# Minibinder against the Enterococcus phage head-tail adaptor: mutation log

The target was a phage head-tail adaptor from Enterococcus, possibly one domain of it, and the binder was a 74-residue, three-helix minibinder. Structures and binding changes alike came from a computational model judging predicted interfaces; nothing here was measured.

Target sequence: MDRIRETFNDGVMYYGRNKDILSDKKKIIGKEFAKEGKLFFRELSIRDQDYRVADGIGKVVDMKIKTVYPPSFKKVAKHNLVGKIDGSIYEVFKVDHDSNYLYFYLTKVGECSGE

Starting binder sequence: MEELLRLFREWIAEAGPDPKSYTEYIATFFNEYIEDEELVDEMAREARAADVESEEEAERLAREVVEKYRDRLQ

Structure prediction before any mutation:
């Protein structure tokens, strides 16, 4: 390594939201994950400030990740975002950005494997 | 093929990538436009193996990787 490089190869987050499954009578009978995209990420250290912000809105920050900020994400609604990483399901309770990167704040809400 | 690379050039021009992350911008681009996860992982690995310092080098690398995997992109 002859120069400093930042890599986002700690994993992949699939993001989207849960959508209601409706019966013929338009009654909610379940939910399914509707994937909207996927992003390579690098896991970041959770700072004291991050814990305080999460506490202030009644959330627990379990993971903080950084990704590239692709143009397509500018059109993604940030409400009710769900993230899947390595079989774990997270609520995305905050998304922040600068000009180049996205920062996701995650609270774990379940597992995909049905444990 | 050429449409994919045109989109990459437009994306780079709009975003203005951080020089320390050019290869990650290429990997992210592949991840956005290619649904085959195994293929994306291979192409991203190829891109990350390179040492890219400029937009011109990034465009050249993206083209080289796309051409290498052309048959699997169809």

The modelled site on the target mixed three kinds of surface. The greasy part was F40, V68, P70 and P71, with V12 close by. Around it lay basic residues: R3 and R5 in a loop, K35 and K38 on strands. The rest was largely polar or aromatic: Y14, S72, N100 and Y101, plus the E6–N9 loop.

In the starting design, binder helix 1 set W11 on P70 and P71. Helix 2 ran across the middle, with A27 and N31 on F40, T28 on V68 and P70, and E24 at the E6–N9 loop. Helix 3 added V40 and A44 against F40, and E37 at Y14. The loop between helices 1 and 2 met N100 and Y101, while the stretch after helix 3 met R3 and R5.

Each step below was compared with the incumbent, the best design up to that point.

## 1. S21L

Binder S21 sat in the loop before helix 2, where it hydrogen-bonded to target Y101 and packed against it. The mutation put a larger, greasy side chain there. Carrying S21L, the binder was predicted to be unchanged in binding relative to the incumbent, so the starting design stayed. L21 packed on N100 and Y101, but G16 and D18 lost hydrogen bonds to those same residues. The likely reason is that new nonpolar contact was offset by lost polar contact.

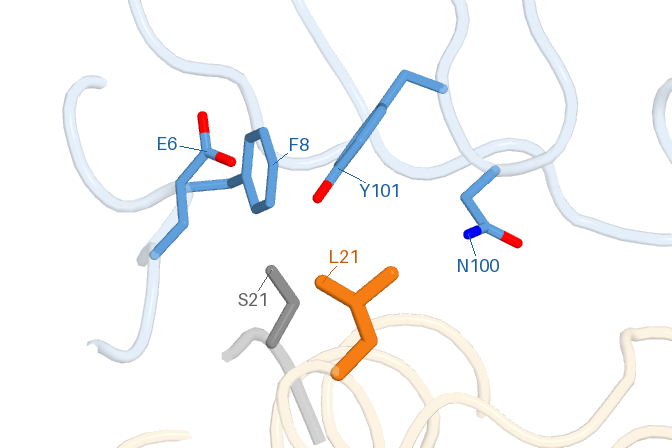
S21L in close-up, with the old side chain gray, the new one orange and target residues E6, F8, N100 and Y101 blue. Here and below, any dashes link polar atoms that lie close in one sampled model; some don't hold up in repeat predictions, and the text doesn't count them.

## 2. E24L

Binder E24, on helix 2, packed on target T7 and F8, and its side chain hydrogen-bonded to the backbone of F8. Leucine is of similar size but cannot make that bond. Scored the E24L variant; predicted verdict: strongly detrimental. The incumbent stayed. The model gave no trustworthy placement for the variant, so its contacts can't be read. Loss of the polar side chain is a plausible cause.

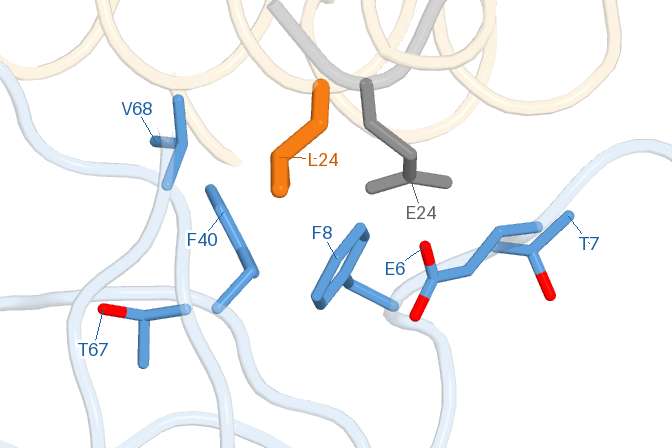
E24L in close-up, with target residues including T7, F8, F40 and V68.

## 3. E24L/R48H

This step paired the leucine at 24 with a second mutation on helix 3. Binder R48 reached the backbone of target F8 with its side chain, packed on N9, and hydrogen-bonded to R5 through its own backbone. Incorporating E24L/R48H was predicted to reduce affinity by a wide margin, and the incumbent stayed. Again the modelled pose could not be trusted. E24L had already given a large predicted loss alone, so this result says little about R48H.

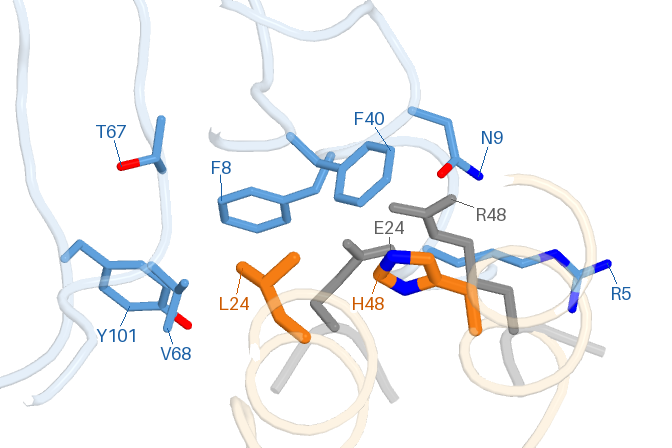
E24L/R48H in close-up, with target residues including R5, F8 and N9.

## 4. D51E/V52A

Both residues lay in the loop after helix 3. Binder D51 formed a salt bridge with target R3, and V52 hydrogen-bonded to R3 through its backbone. Here's my read on D51E/V52A: probably no real difference in predicted affinity. The incumbent was kept. E51 came only marginally near R5, and A52 had no lasting contact. The direct contacts with R3 were lost without a predicted penalty, which hints that they contributed little, though the two mutations weren't separated.

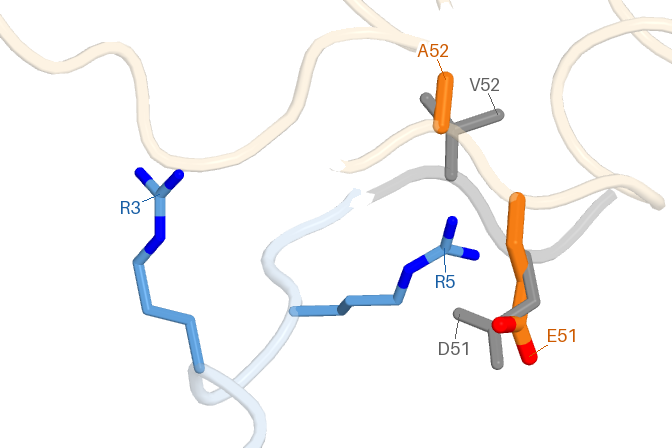
D51E/V52A in close-up, with target residues R3 and R5.

## 5. D18E

Binder D18, in the loop between helices 1 and 2, packed on target N100 and Y101 and hydrogen-bonded to Y101. Glutamate keeps the charge on a longer side chain. Looked at D18E next. Predicted call: does nothing to binding. The incumbent stayed. E18 held no steady contact, and K20 lost its salt bridge and backbone hydrogen bond to E6. Those losses would suggest a weaker binder, so the contacts don't explain the flat result.

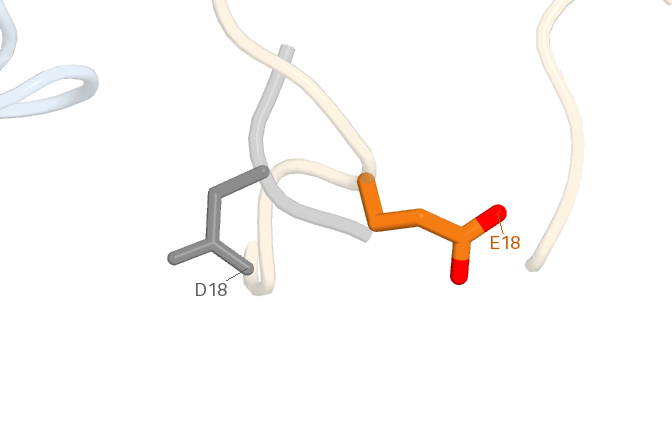
D18E in close-up, with the old binder laid onto the new pose and no target residue near enough to draw.

## 6. E37D

Binder E37, on helix 3, packed on target Y14 and hydrogen-bonded to it. Aspartate has the same charge on a shorter side chain. In terms of binding, E37D was predicted to be an improvement over the incumbent, and it was carried forward. D37 kept both contacts with Y14 and added a salt bridge with K38. That extra pairing of opposite charges is the likely reason.

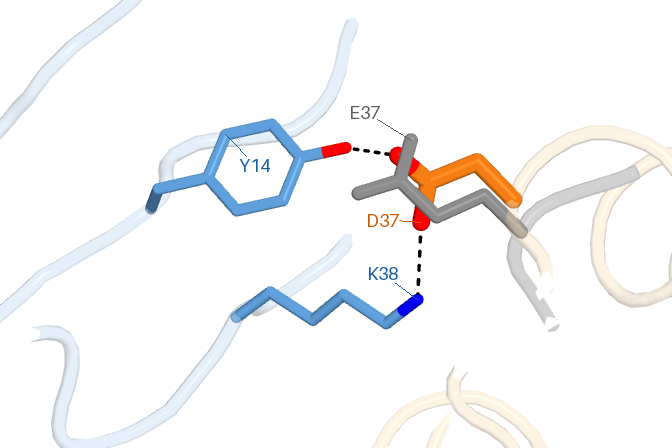
E37D in close-up, with target residues Y14 and K38.

## 7. D18N

Back in the first loop, D18 still touched target N100 and Y101. Asparagine is about the same size but carries no charge. Carrying D18N alone, the binder was predicted to be impaired in binding relative to the incumbent, so E37D remained the design to beat. N18 made only slight contact with N100, and the hydrogen bond to Y101 was gone. Nearby, G16 and K20 lost backbone hydrogen bonds. The weaker loop contacts probably account for the drop.

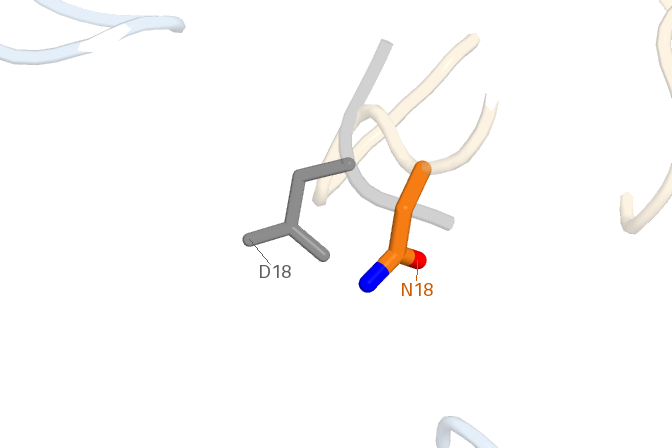
D18N in close-up, with the old binder laid onto the new pose and no target residue near enough to draw.

## 8. W11E/D37S

Binder W11, on helix 1, packed on target P70 and P71, while D37 held Y14 and K38. This pair replaced the large aromatic ring with a charged side chain and the aspartate with a small, neutral serine. Scored the W11E/D37S variant; predicted verdict: strongly detrimental. The incumbent stayed. No reliable pose came out, so there were no new contacts to interpret. Either change could be responsible, and this step can't divide the blame.

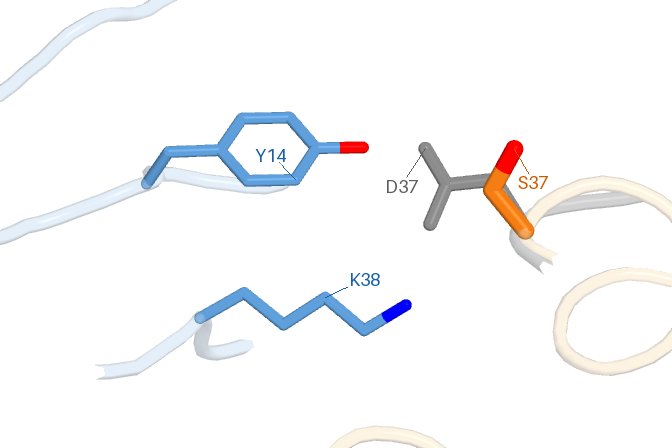
The D37S part of W11E/D37S in close-up, laid onto the earlier design's pose, with target residues Y14 and K38.

## 9. D18K

The same loop position now went from a negative to a positive side chain, with D18's contacts to target N100 and Y101 at stake. Incorporating D18K was predicted not to alter affinity, and the incumbent stayed. K18 grazed N100 at most, and K20 lost its salt bridge with E6. Elsewhere, P17 gained contacts with S99 and N100, and E14 gained a backbone hydrogen bond to K74. These gains may have balanced the losses.

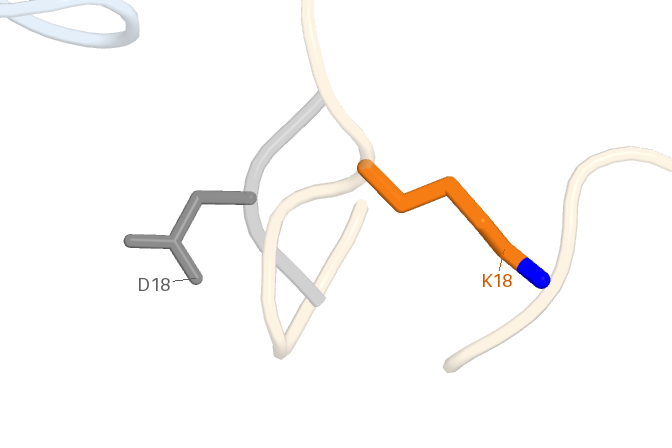
D18K in close-up, with the old binder laid onto the new pose and no target residue near enough to draw.

## 10. D18N/S21L

This step joined two mutations already seen singly. In the incumbent, D18 contacted target N100 and Y101, and S21 hydrogen-bonded to Y101. Here's my read on D18N/S21L: probably a gain in predicted affinity. The pair was carried forward. N18 now hydrogen-bonded to N100, and L21 packed on F8 and Y101. D18N alone had looked worse on this same background, so its benefit appears to depend on L21. S21L had been tried alone only in the starting design, so its separate share remains unknown.

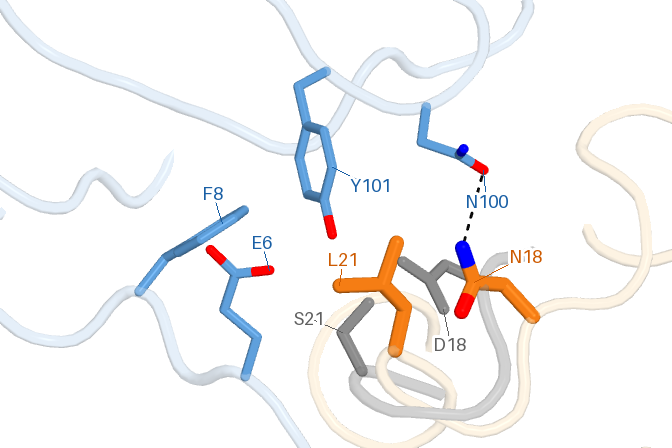
D18N/S21L in close-up, with target residues E6, F8, N100 and Y101.

## 11. E32Q

Binder E32, on helix 2, hydrogen-bonded to target S72. Glutamine is nearly the same size but neutral. Looked at E32Q next. Predicted call: reduces binding. The incumbent stayed. Q32 kept the hydrogen bond to S72, and new contacts even appeared elsewhere, including a salt bridge between E35 and K35. A15 did lose its packing on P71, but overall the contacts don't explain the loss.

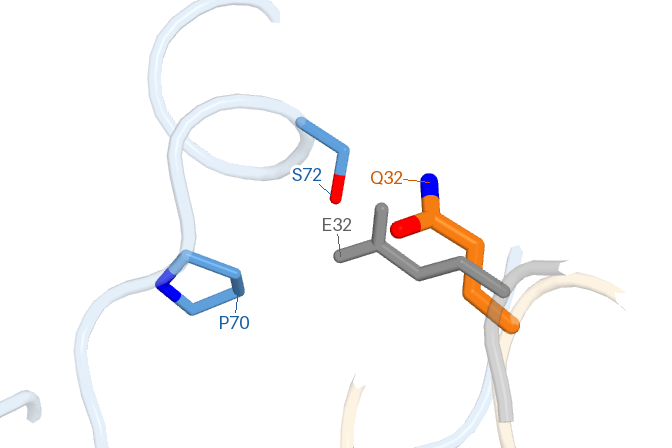
E32Q in close-up, with target residues P70 and S72.

## 12. E14A

Binder E14, on helix 1, lay against target P71 in the incumbent. Alanine removes the charge and most of the side chain. In terms of binding, E14A was predicted to be neither a gain nor a loss relative to the incumbent, which therefore stayed. A14 still packed on P71. Apparently the glutamate's charge and length were not needed for that contact.

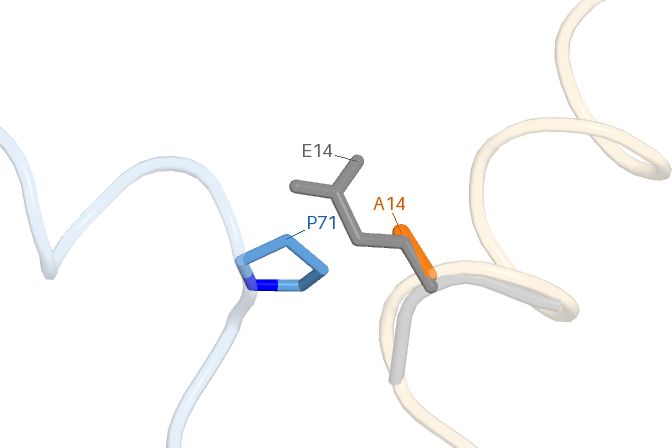
E14A in close-up, with target residue P71.

## 13. D37Q

D37, the aspartate kept since step 6, hydrogen-bonded to target Y14 and paired with K38. Glutamine is longer and neutral. Carrying D37Q, the binder was predicted to be greatly improved in binding relative to the incumbent, and it was carried forward. Q37 hydrogen-bonded to both Y14 and K38 and packed on V12 and K38. The added length probably let a polar side chain satisfy both partners while covering more surface.

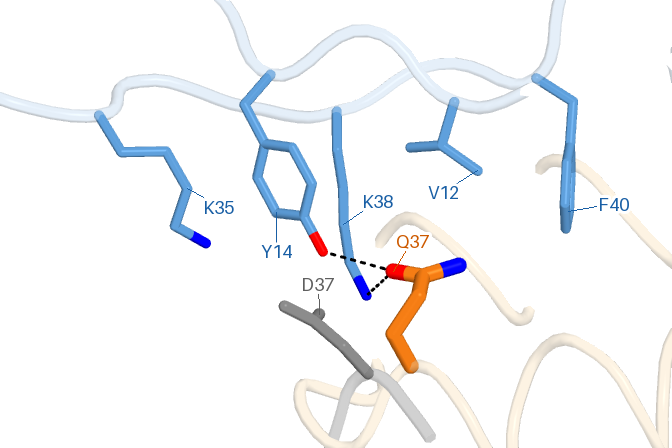
D37Q in close-up, with target residues including V12, Y14 and K38.

## 14. E35Q

Binder E35, in the loop before helix 3, formed a salt bridge with target K35 and a backbone hydrogen bond to K38. Scored the E35Q variant; predicted verdict: strongly detrimental. The incumbent stayed. Q35 still hydrogen-bonded to K35, but without a charge it could no longer form the salt bridge. That is the likeliest cause, although N18, E14 and A15 also lost contacts.

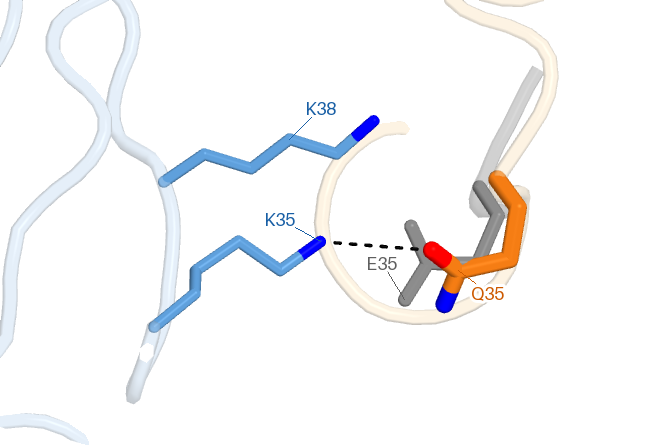
E35Q in close-up, with target residues K35 and K38.

## 15. W11E

Here the tryptophan on helix 1, packed on target P70 and P71, was replaced on its own. Incorporating W11E was predicted to reduce affinity sharply, and the incumbent stayed. E11 had only faint contact with P71 and S72. A charged side chain is a poor substitute for a broad aromatic ring against two prolines, which probably explains the loss.

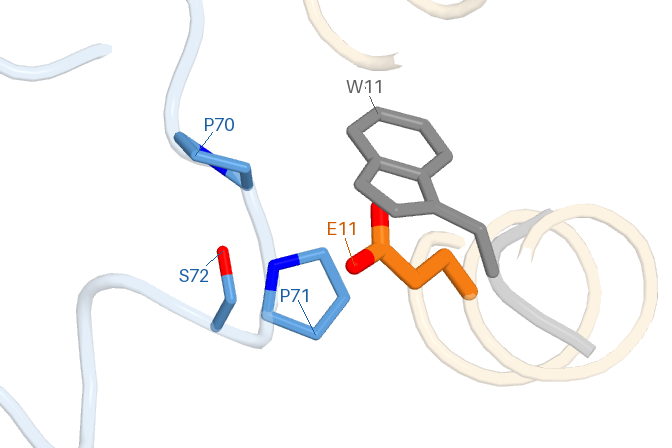
W11E in close-up, with target residues P70, P71 and S72.

## 16. T28R

Binder T28, in the middle of helix 2, packed on target V68. Arginine is much larger and positively charged. Here's my read on T28R: probably a large loss in predicted affinity. The incumbent stayed. The modelled pose was not dependable, so no new contacts can be described. A bulky charge facing a greasy patch is the likely problem.

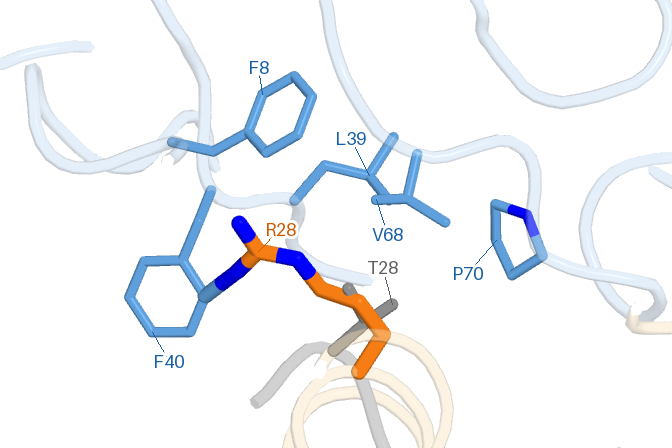
T28R in close-up, with target residues including F40, V68 and P70.

## 17. Q37E

This step returned position 37 to the starting glutamate, now alongside N18 and L21. The incumbent's Q37 packed on target V12 and K38 and hydrogen-bonded to Y14 and K38. Looked at Q37E next. Predicted call: strongly reduces binding. The incumbent stayed. E37 kept to Y14, losing its contacts with V12 and K38, and E35 lost its backbone hydrogen bond to K38. Losing the K38 side of the interface probably mattered most.

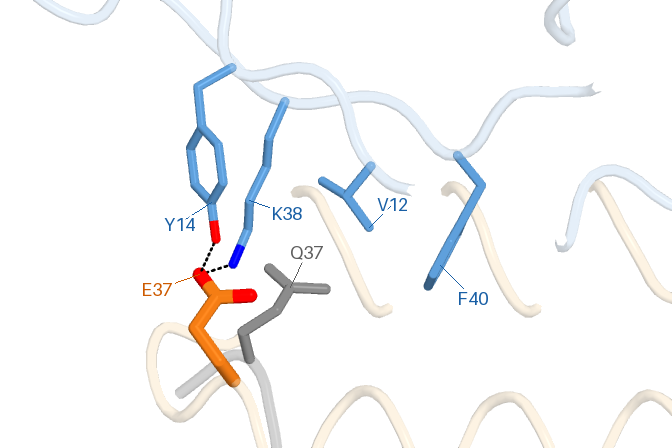
Q37E in close-up, with target residues V12, Y14, K38 and F40.

## Final design

The overall best was the step 13 design, which differs from the start by D18N, S21L and E37Q. It was predicted to bind far better than the starting design.

Final binder sequence: MEELLRLFREWIAEAGPNPKLYTEYIATFFNEYIEDQELVDEMAREARAADVESEEEAERLAREVVEKYRDRLQ

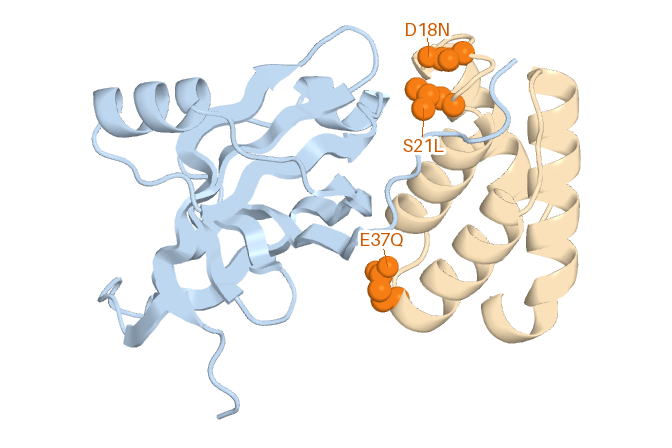
The whole final complex, with the target pale blue, the binder pale orange and the side chains that differ from the start shown as orange spheres.

## What this target wants from a binder

The predictions favor a broad aromatic residue at binder position 11, against P70 and P71. Glutamate there came with a large predicted loss, both alone and alongside D37S. At 28, a small side chain suits V68; arginine was strongly disfavored.

Position 37 favors a neutral polar side chain long enough to engage Y14, K38 and V12 together. Glutamine did this best, aspartate came second, and glutamate fell behind both. Serine was tried only with W11E, so it remains unjudged.

Acidic residues are favored at 24, 32 and 35. The case is clearest at 35, which faces K35. At 24 only leucine was tried, and at 32 the reason is unclear.

In the first loop, asparagine at 18 and leucine at 21 are best treated as a pair: asparagine alone looked worse, while glutamate or lysine at 18 changed nothing. Position 14 tolerates alanine, and the joint change at 51 and 52 was neutral.

Above all, the predictions advise against putting charge on the proline and valine patch, or giving up the contacts with K35 and K38.